Designing a minibinder against the CRP-like protein Clp

The starting design is a 64-residue minibinder that rests its second and third helices on a helical, largely nonpolar surface of Clp, a CRP-like protein from Pseudomonadota. All structures and binding effects described here are computed, not measured.

The target sequence, which may be a single domain of Clp: MHALHMLAGATLATIAAAAASARIEQLPRDARIFAQGSLARRACAVVTGSVRIVQTGCDGGQIICCFAARGESFGIAAMFNDARHSGDAIAVQPCTIASWSKAQLLDLIEASPRIAINLIGSVGHCLVESHNRVRELATQRCEQRIAHTLLRLAGQAGRDAAGHRAITIPLRRRDVAETAGTTLHTASRALAAWEKCGLLATCEQQLLIHDMPALVRIAHGDAA

The starting binder: GIKIEDIDLSYKYTNKEIEKLIHRFLKEGIKLVDILRFLVSANPTAEQILKAKEIAEKWLDENQ

Folding the sequences together gives this model.
Amino acid sequence: MHALHMLAGATLATIAAAAASARIEQLPRDARIFAQGSLARRACAVVTGSVRIVQTGCDGGQIICCFAARGESFGIAAMFNDARHSGDAIAVQPCTIASWSKAQLLDLIEASPRIAINLIGSVGHCLVESHNRVRELATQRCEQRIAHTLLRLAGQAGRDAAGHRAITIPLRRRDVAETAGTTLHTASRALAAWEKCGLLATCEQQLLIHDMPALVRIAHGDAA
Amino acid sequence: GIKIEDIDLSYKYTNKEIEKLIHRFLKEGIKLVDILRFLVSANPTAEQILKAKEIAEKWLDENQ
């Protein structure tokens, strides 16, 4: 509970109140937390694990809109607007999800107004990521978009280790493709090429970035 | 005084307009939860919502 970003700077009393009122769900990999098109009744946060938000278009094509990593909130804006969820929320790995009704969340905010500021930040970061991805799709080649995707995930859910940065969200090559807005074939070929030259590796279902400066150069289009 | 319900949610605010509006909300004593509700309803740009967060956070830190 105290690791949730929405509770940053909250008192122990506020953290205890959030824990006492939370609905806690433990979900296996690939379990659906909420469905695209369902009414947004609860705000959600990741206590452990990770979640992907997936939108299915009219043609059945799927994209990953974003991930929610440990400590991050999701479903906030839709709940406050009494709107329908714009995507499925799906467990990427076994996860524990905390959720609150609108009334419960309003009570917590009344007790600690800083929670409102933290939630504004959460919504803002989601919008930044969406805006960046739209611009990248409009202006960049697939290799650049894949590199940007890995860099953003490394920033969001990365862990430094000796000689590399590990992305702590377990990613299939399909997840990279759907996030970057490209085909599985194109994403797999780029990742394989970067593994071959030692830029990255896969170890124990984690993607490890060994050469961050090289990945940054690829993202900026400097691969000449 | 300004009231949240009087704000046109369909109007596309410039960055400067949003900043002035958030400062005015805080000066007029509008609660942070109502600012959050406004922001999620007004379809702001990412830049606007993060600037609003910065302004509100600075105000809260200065007024505690």

On binder helix 2, Leu32, Val33, Leu36, Leu39 and Val40 cover a target patch that includes Phe80, Ile109, Ile117 and Ile120. Helix 3 runs along the target from Val128 to Arg114. At the rim, binder Lys31 forms a salt bridge with target Glu110, and binder Glu57 and Asp61 pair with Arg114.

Below, residues numbered up to 64 are the binder's, and higher numbers are the target's. Each variant is built on the current lead, initially the starting design, and compared with it.

Q: Binder Ala56 only grazes target Ile117, while Leu60 packs against Arg114 and Ile117. What does A56I/L60Y do?

A: The modelled interface deteriorates, and neither edit is kept. Ile56 now packs on Ile117 and Tyr60 on Pro113 and Ile117, but position 60 leaves Arg114, and binder Leu36 leaves Leu119. Enlarging two residues a helical turn apart may crowd the area around Ile117.

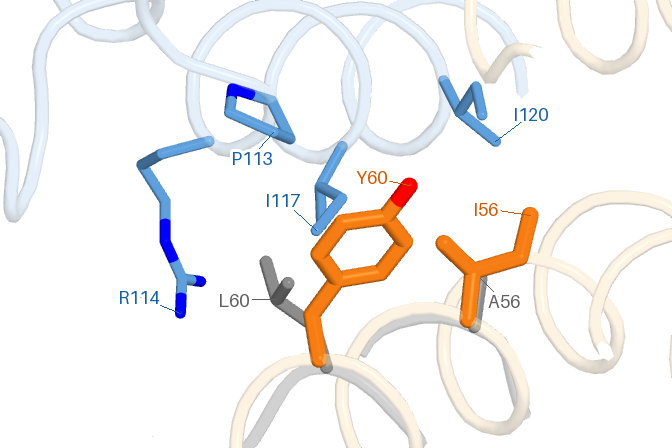
A56I/L60Y near target Pro113, Arg114, Ile117 and Ile120, with old side chains in gray, new ones in orange and target residues in blue. The close-ups each come from a single predicted structure, whose polar contacts are dashed; the text counts only contacts that most of the models share.

Q: Binder Ser41 hydrogen-bonds to target Asn81, and Glu57 both pairs with Arg114 and packs on Ile117. How does S41K/E57L fare?

A: By the model, this variant is less likely to bind. Lys41 hardly reaches Asn81, and Leu57 keeps the Ile117 contact but offers Arg114 no polar partner. Binder Val40 also loses its backbone hydrogen bond to Asn81 and its packing on Val123. Weaker anchoring at both ends of the site is a plausible cause.

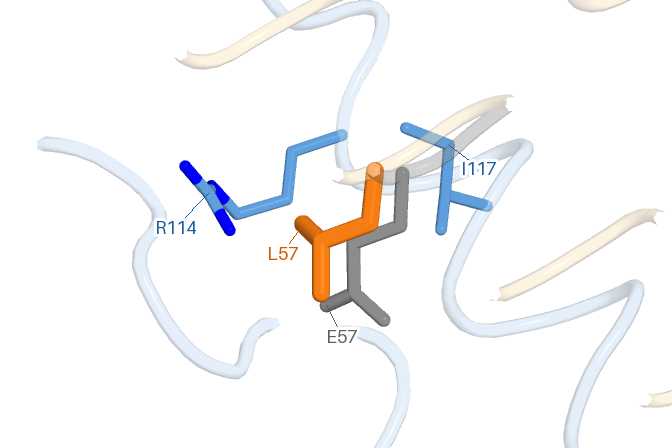
E57L beside target Arg114 and Ile117.

Q: Binder Leu32 lies against target Pro113 and Ile117, and Leu60 against Arg114 and Ile117. What follows from L32P/L60V?

A: The pair is expected to reduce affinity sharply. Pro32 retains both partners, while the shorter Val60 reaches only Ile117. Smaller side chains probably cover this patch less well, and proline may also alter the start of helix 2. The starting design remains the lead.

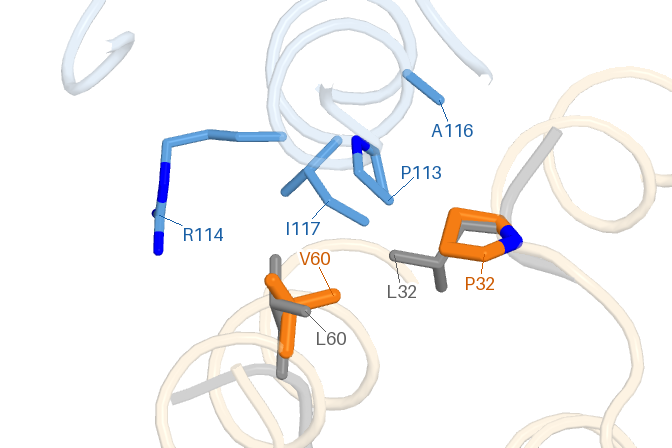
L32P/L60V with target Pro113, Arg114, Ala116 and Ile117.

Q: Binder Glu57 and Leu60 both contact target Arg114 and Ile117. What happens with E57S/L60Y?

A: The modelled interface improves, and this variant becomes the current lead. Ser57 replaces the salt bridge with a hydrogen bond to Arg114, and Tyr60 spans Pro113, Arg114 and Ile117. Aromatic rings sit well against proline and arginine, and a small serine may leave this one room to do so. Tyr60 brought no gain alongside Ile56, so its neighbours seem to matter.

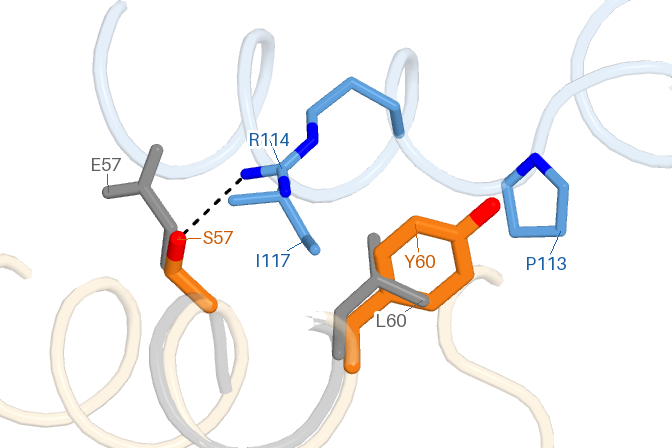
E57S/L60Y against target Pro113, Arg114 and Ile117.

Q: Binder Lys53 stretches across target Ile117, Ile120 and Gly121, and Ala56 just brushes Ile117. What is the effect of K53R/A56I?

A: The model makes this variant much less likely to bind. Arg53 keeps the packing and hydrogen-bonds to the backbone of Ile117, on which Ile56 also packs. However, binder Leu36, Arg37 and Ile49 lose Leu119, Phe80 and Leu127, respectively. Added bulk in the middle may shift the binder at the expense of contacts farther away.

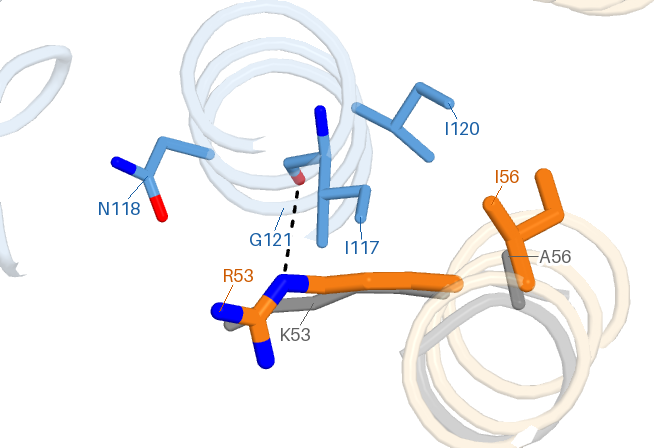
K53R/A56I near target Ile117, Asn118, Ile120 and Gly121.

Q: Binder Ile22, in helix 1, has no lasting target contact, and Ala56 sits at the edge of Ile117. Where does I22V/A56I lead?

A: The modelled interface deteriorates badly. Val22 stays off the target and Ile56 packs on Ile117, while the Leu36–Leu119, Arg37–Phe80 and Tyr60–Arg114 contacts disappear. The resemblance to the previous variant casts suspicion on Ile56, though trimming residue 22 could also loosen the binder's fold.

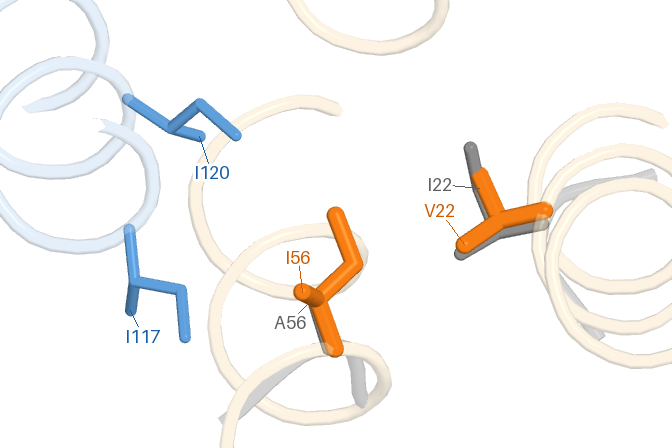
I22V/A56I, shown with target Ile117 and Ile120.

Q: Binder Lys31 pairs with target Glu110, and Lys53 lies over Ile117, Ile120 and Gly121. What does K31R/K53I bring?

A: A large drop in affinity is predicted, and the binder can no longer be placed reliably, so there are no new contacts to interpret. Arginine preserves the charge at 31, which makes the change at 53 the more drastic one. A branched isoleucine may fit poorly where a flexible lysine lay, but the edits are not separated.

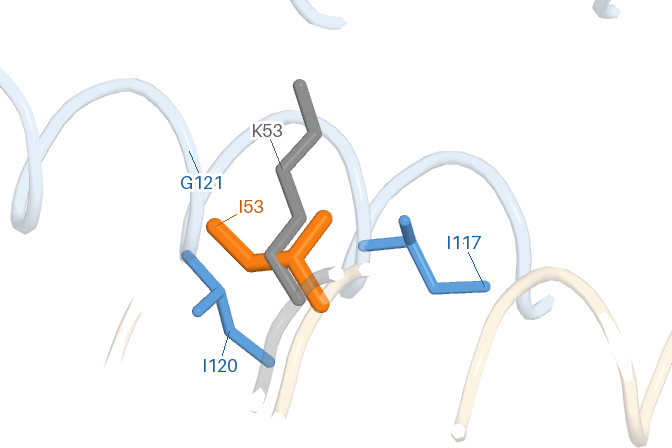
K53I with target Ile117, Ile120 and Gly121.

Q: Binder Leu32 touches target Pro113 and Ile117, and Leu36 nestles among Phe80, Leu119 and Ile120. How does L32I/L36A compare?

A: Binding becomes far less likely by the model, which finds no trustworthy arrangement for the complex. The swap at 32 preserves size, whereas alanine at 36 removes most of a central hydrophobic side chain. The resulting gap is the likelier cause.

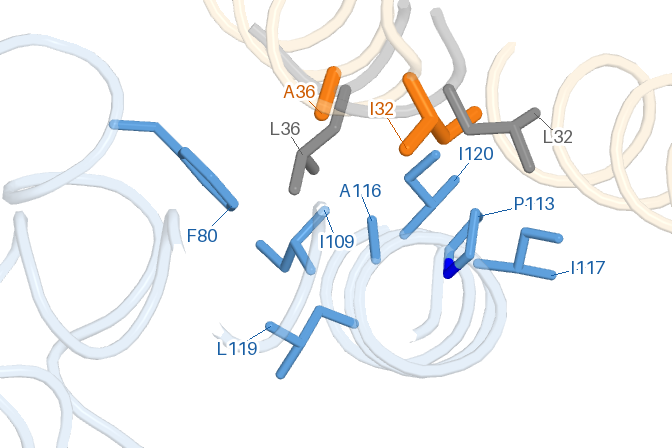
L32I/L36A among target Phe80, Ile109, Pro113, Ala116, Ile117, Leu119 and Ile120.

Q: Binder Ala46 packs on target Leu127 and Val128, and Ser57 hydrogen-bonds to Arg114. What comes of A46Q/S57D?

A: These edits are expected to reduce affinity, and the lead stands. Asp57 makes a salt bridge with Arg114, but Gln46 keeps only Val128, and binder Leu50 leaves Gly124. A longer, polar side chain may suit this close nonpolar contact poorly. The added charge pair does not ensure a net gain.

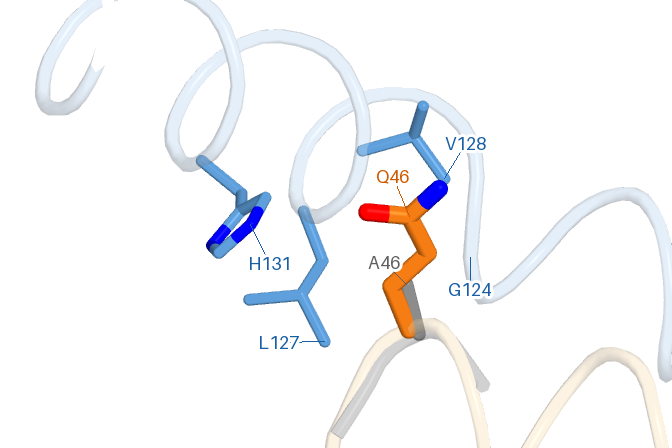
A46Q near target Gly124, Leu127, Val128 and His131.

Q: Binder Val33 packs on target Ile109, while Val40 packs on Ala77 and Val123 and makes a backbone hydrogen bond to Asn81. What does V33F/V40N do?

A: The modelled interface deteriorates severely, leaving the binder's position uncertain. Phenylalanine may be too large for the space at 33, and asparagine puts a polar group against nonpolar partners at 40. Either could be responsible.

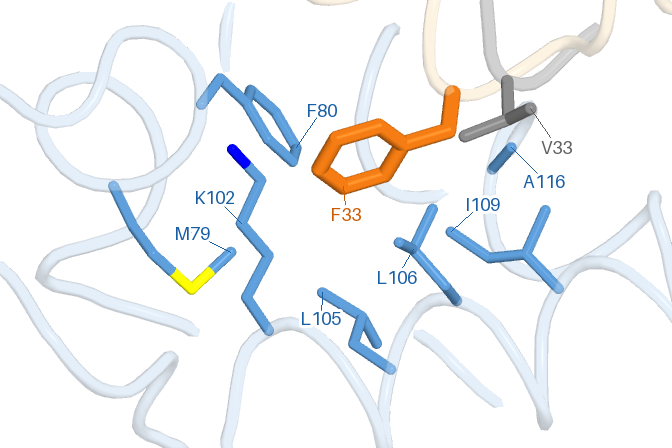
V33F with target Met79, Phe80, Lys102, Leu105, Leu106, Ile109 and Ala116.

Q: Binder Ile18, in helix 1, makes no regular target contact, and the loop residue Pro44 skims Leu127. How does I18F/P44V turn out?

A: The pair is expected to enhance affinity, and it joins E57S/L60Y in the current lead. Neither new residue holds a contact with the target. Binder Leu50 gains His125, while Ile49 loses Val123 and Leu127. These contacts do not explain the gain, which might arise from the binder's internal packing or loop shape.

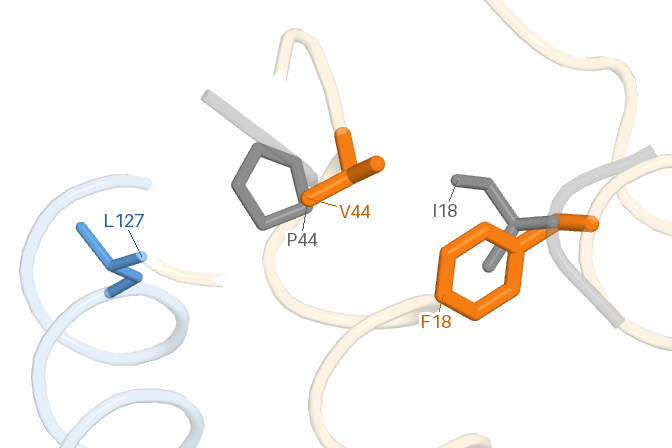
I18F/P44V, shown with target Leu127.

Q: Binder Leu32 rests on target Pro113 and Ile117, and Lys53 on Ile117, Ile120 and Gly121. What is the result of L32I/K53R?

A: The modelled interface is about as good as before, so the lead is retained. Ile32 adds Ala116 and Ile120, Arg53 keeps the lysine's partners, and binder Tyr60 loses Arg114. Both edits appear tolerable here, which points toward L36A and A56I as the trouble in their earlier pairings.

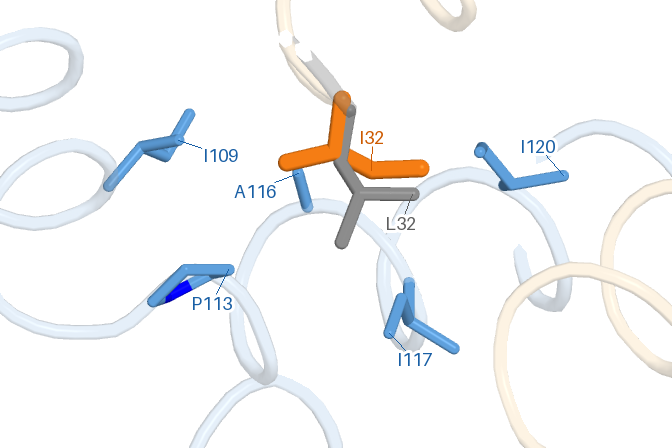
L32I beside target Ile109, Pro113, Ala116, Ile117 and Ile120.

Q: Binder Lys53 still covers target Ile117, Ile120 and Gly121, and Ala56 still grazes Ile117. How does K53R/A56I behave in the lead that carries Phe18 and Val44?

A: By the model, binding is less likely. Ile56 packs on Ile117, and Arg53 hydrogen-bonds to that residue's backbone but comes close to the like-charged Arg114. Binder Arg37 trades its packing on Phe80 for a hydrogen bond to the Phe80 backbone and a salt bridge with Asp82. The Lys31–Glu110 and Tyr60–Arg114 contacts vanish. Crowding, perhaps with charge repulsion, seems to outweigh the new bonds.

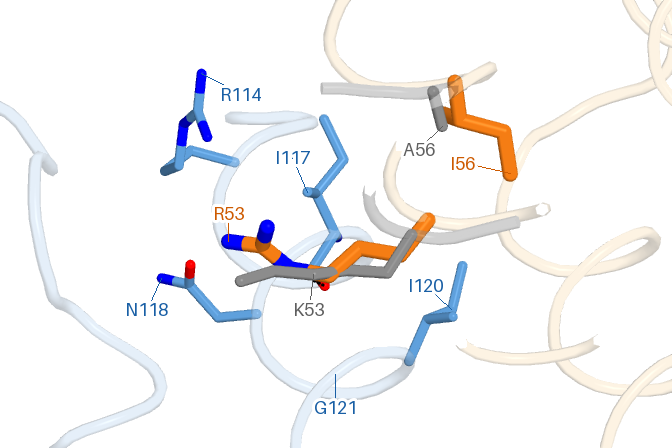
K53R/A56I with target Arg114, Ile117, Asn118, Ile120 and Gly121.

Q: Gly1, at the binder's N-terminus, has no stable target contact, and Ala56 only just meets Ile117. What about G1S/A56I?

A: Predicted affinity falls. Ser1 remains off the target and Ile56 packs on Ile117, while binder Lys31, Val33 and Tyr60 lose Glu110, Ile109 and Arg114, respectively. Because the terminal edit is probably minor, this is the clearest hint that isoleucine at 56 disturbs the fit.

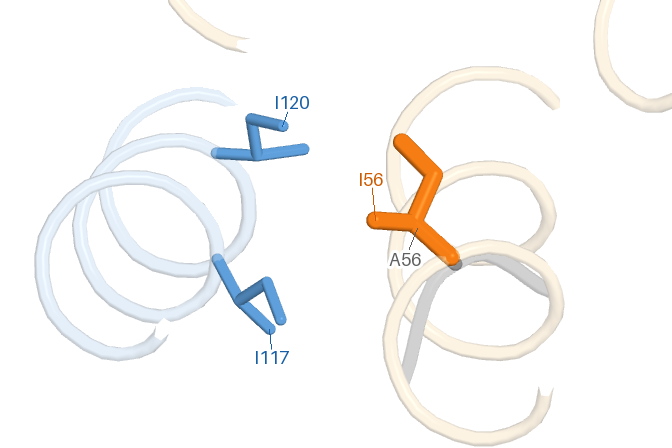
A56I next to target Ile117 and Ile120.

Q: Binder Lys31 forms a salt bridge with target Glu110, and Val33 packs on Ile109. What does K31L/V33T change?

A: The modelled interface deteriorates, and the edits are dropped. Leu31 makes no lasting contact. Thr33 touches Leu106 and Ile109, while binder Leu36 loses Leu119 and Arg37 loses Phe80. Removing a charge pair and placing a hydroxyl among nonpolar residues may both contribute.

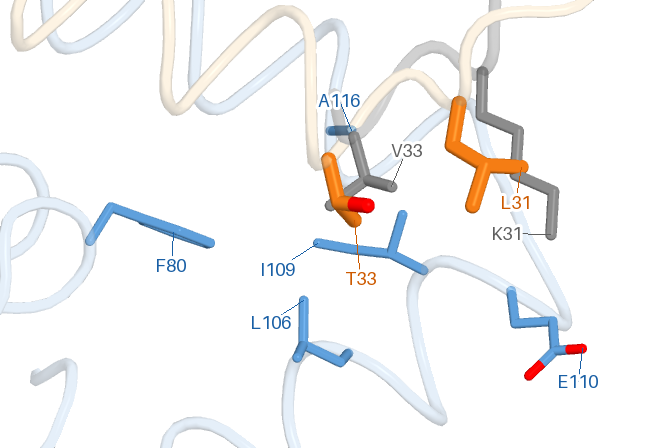
K31L/V33T near target Phe80, Leu106, Ile109, Glu110 and Ala116.

The best design overall carries I18F/P44V/E57S/L60Y. Its interface is predicted with confidence, and by the model it is far more likely to bind than the starting design.

Its sequence: GIKIEDIDLSYKYTNKEFEKLIHRFLKEGIKLVDILRFLVSANVTAEQILKAKEIASKWYDENQ

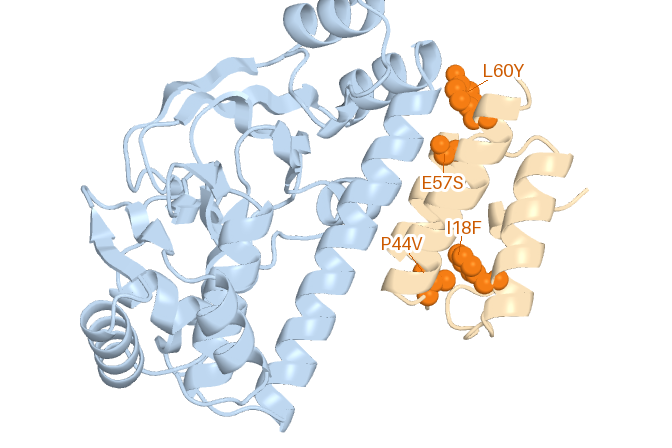
The whole final complex, with the target in pale blue, the binder in pale orange and the side chains that differ from the start as orange spheres.

For this target, the predictions favor a nonpolar face on binder helix 2: leucine or isoleucine at 32, leucines at 36 and 39, and valines at 33 and 40, covering the patch around target Phe80, Ile109, Ile117 and Ile120. On helix 3 they favor a small Ala46 against Leu127 and Val128, nonpolar Ile49 and Leu50 by Gly124, and a long, flexible side chain at 53. Around target Arg114, the preferred set is a small polar Ser57, an aromatic Tyr60 and an acidic Asp61, while Lys31 complements Glu110 at the rim. Phe18 and Val44 are favored as a pair, for reasons that remain unclear.

The predictions argue most consistently against replacing Ala56 with isoleucine, which adds packing yet appears only in variants that fare worse. With less certainty, since the edits came in pairs, they discourage proline at 32, shrinking 36 or 60, a bulky ring at 33, isoleucine at 53, polar side chains at 33, 40 or 46, and removing the charge at 31. Throughout, they favor preserving the fit of both helices over adding a contact at one spot.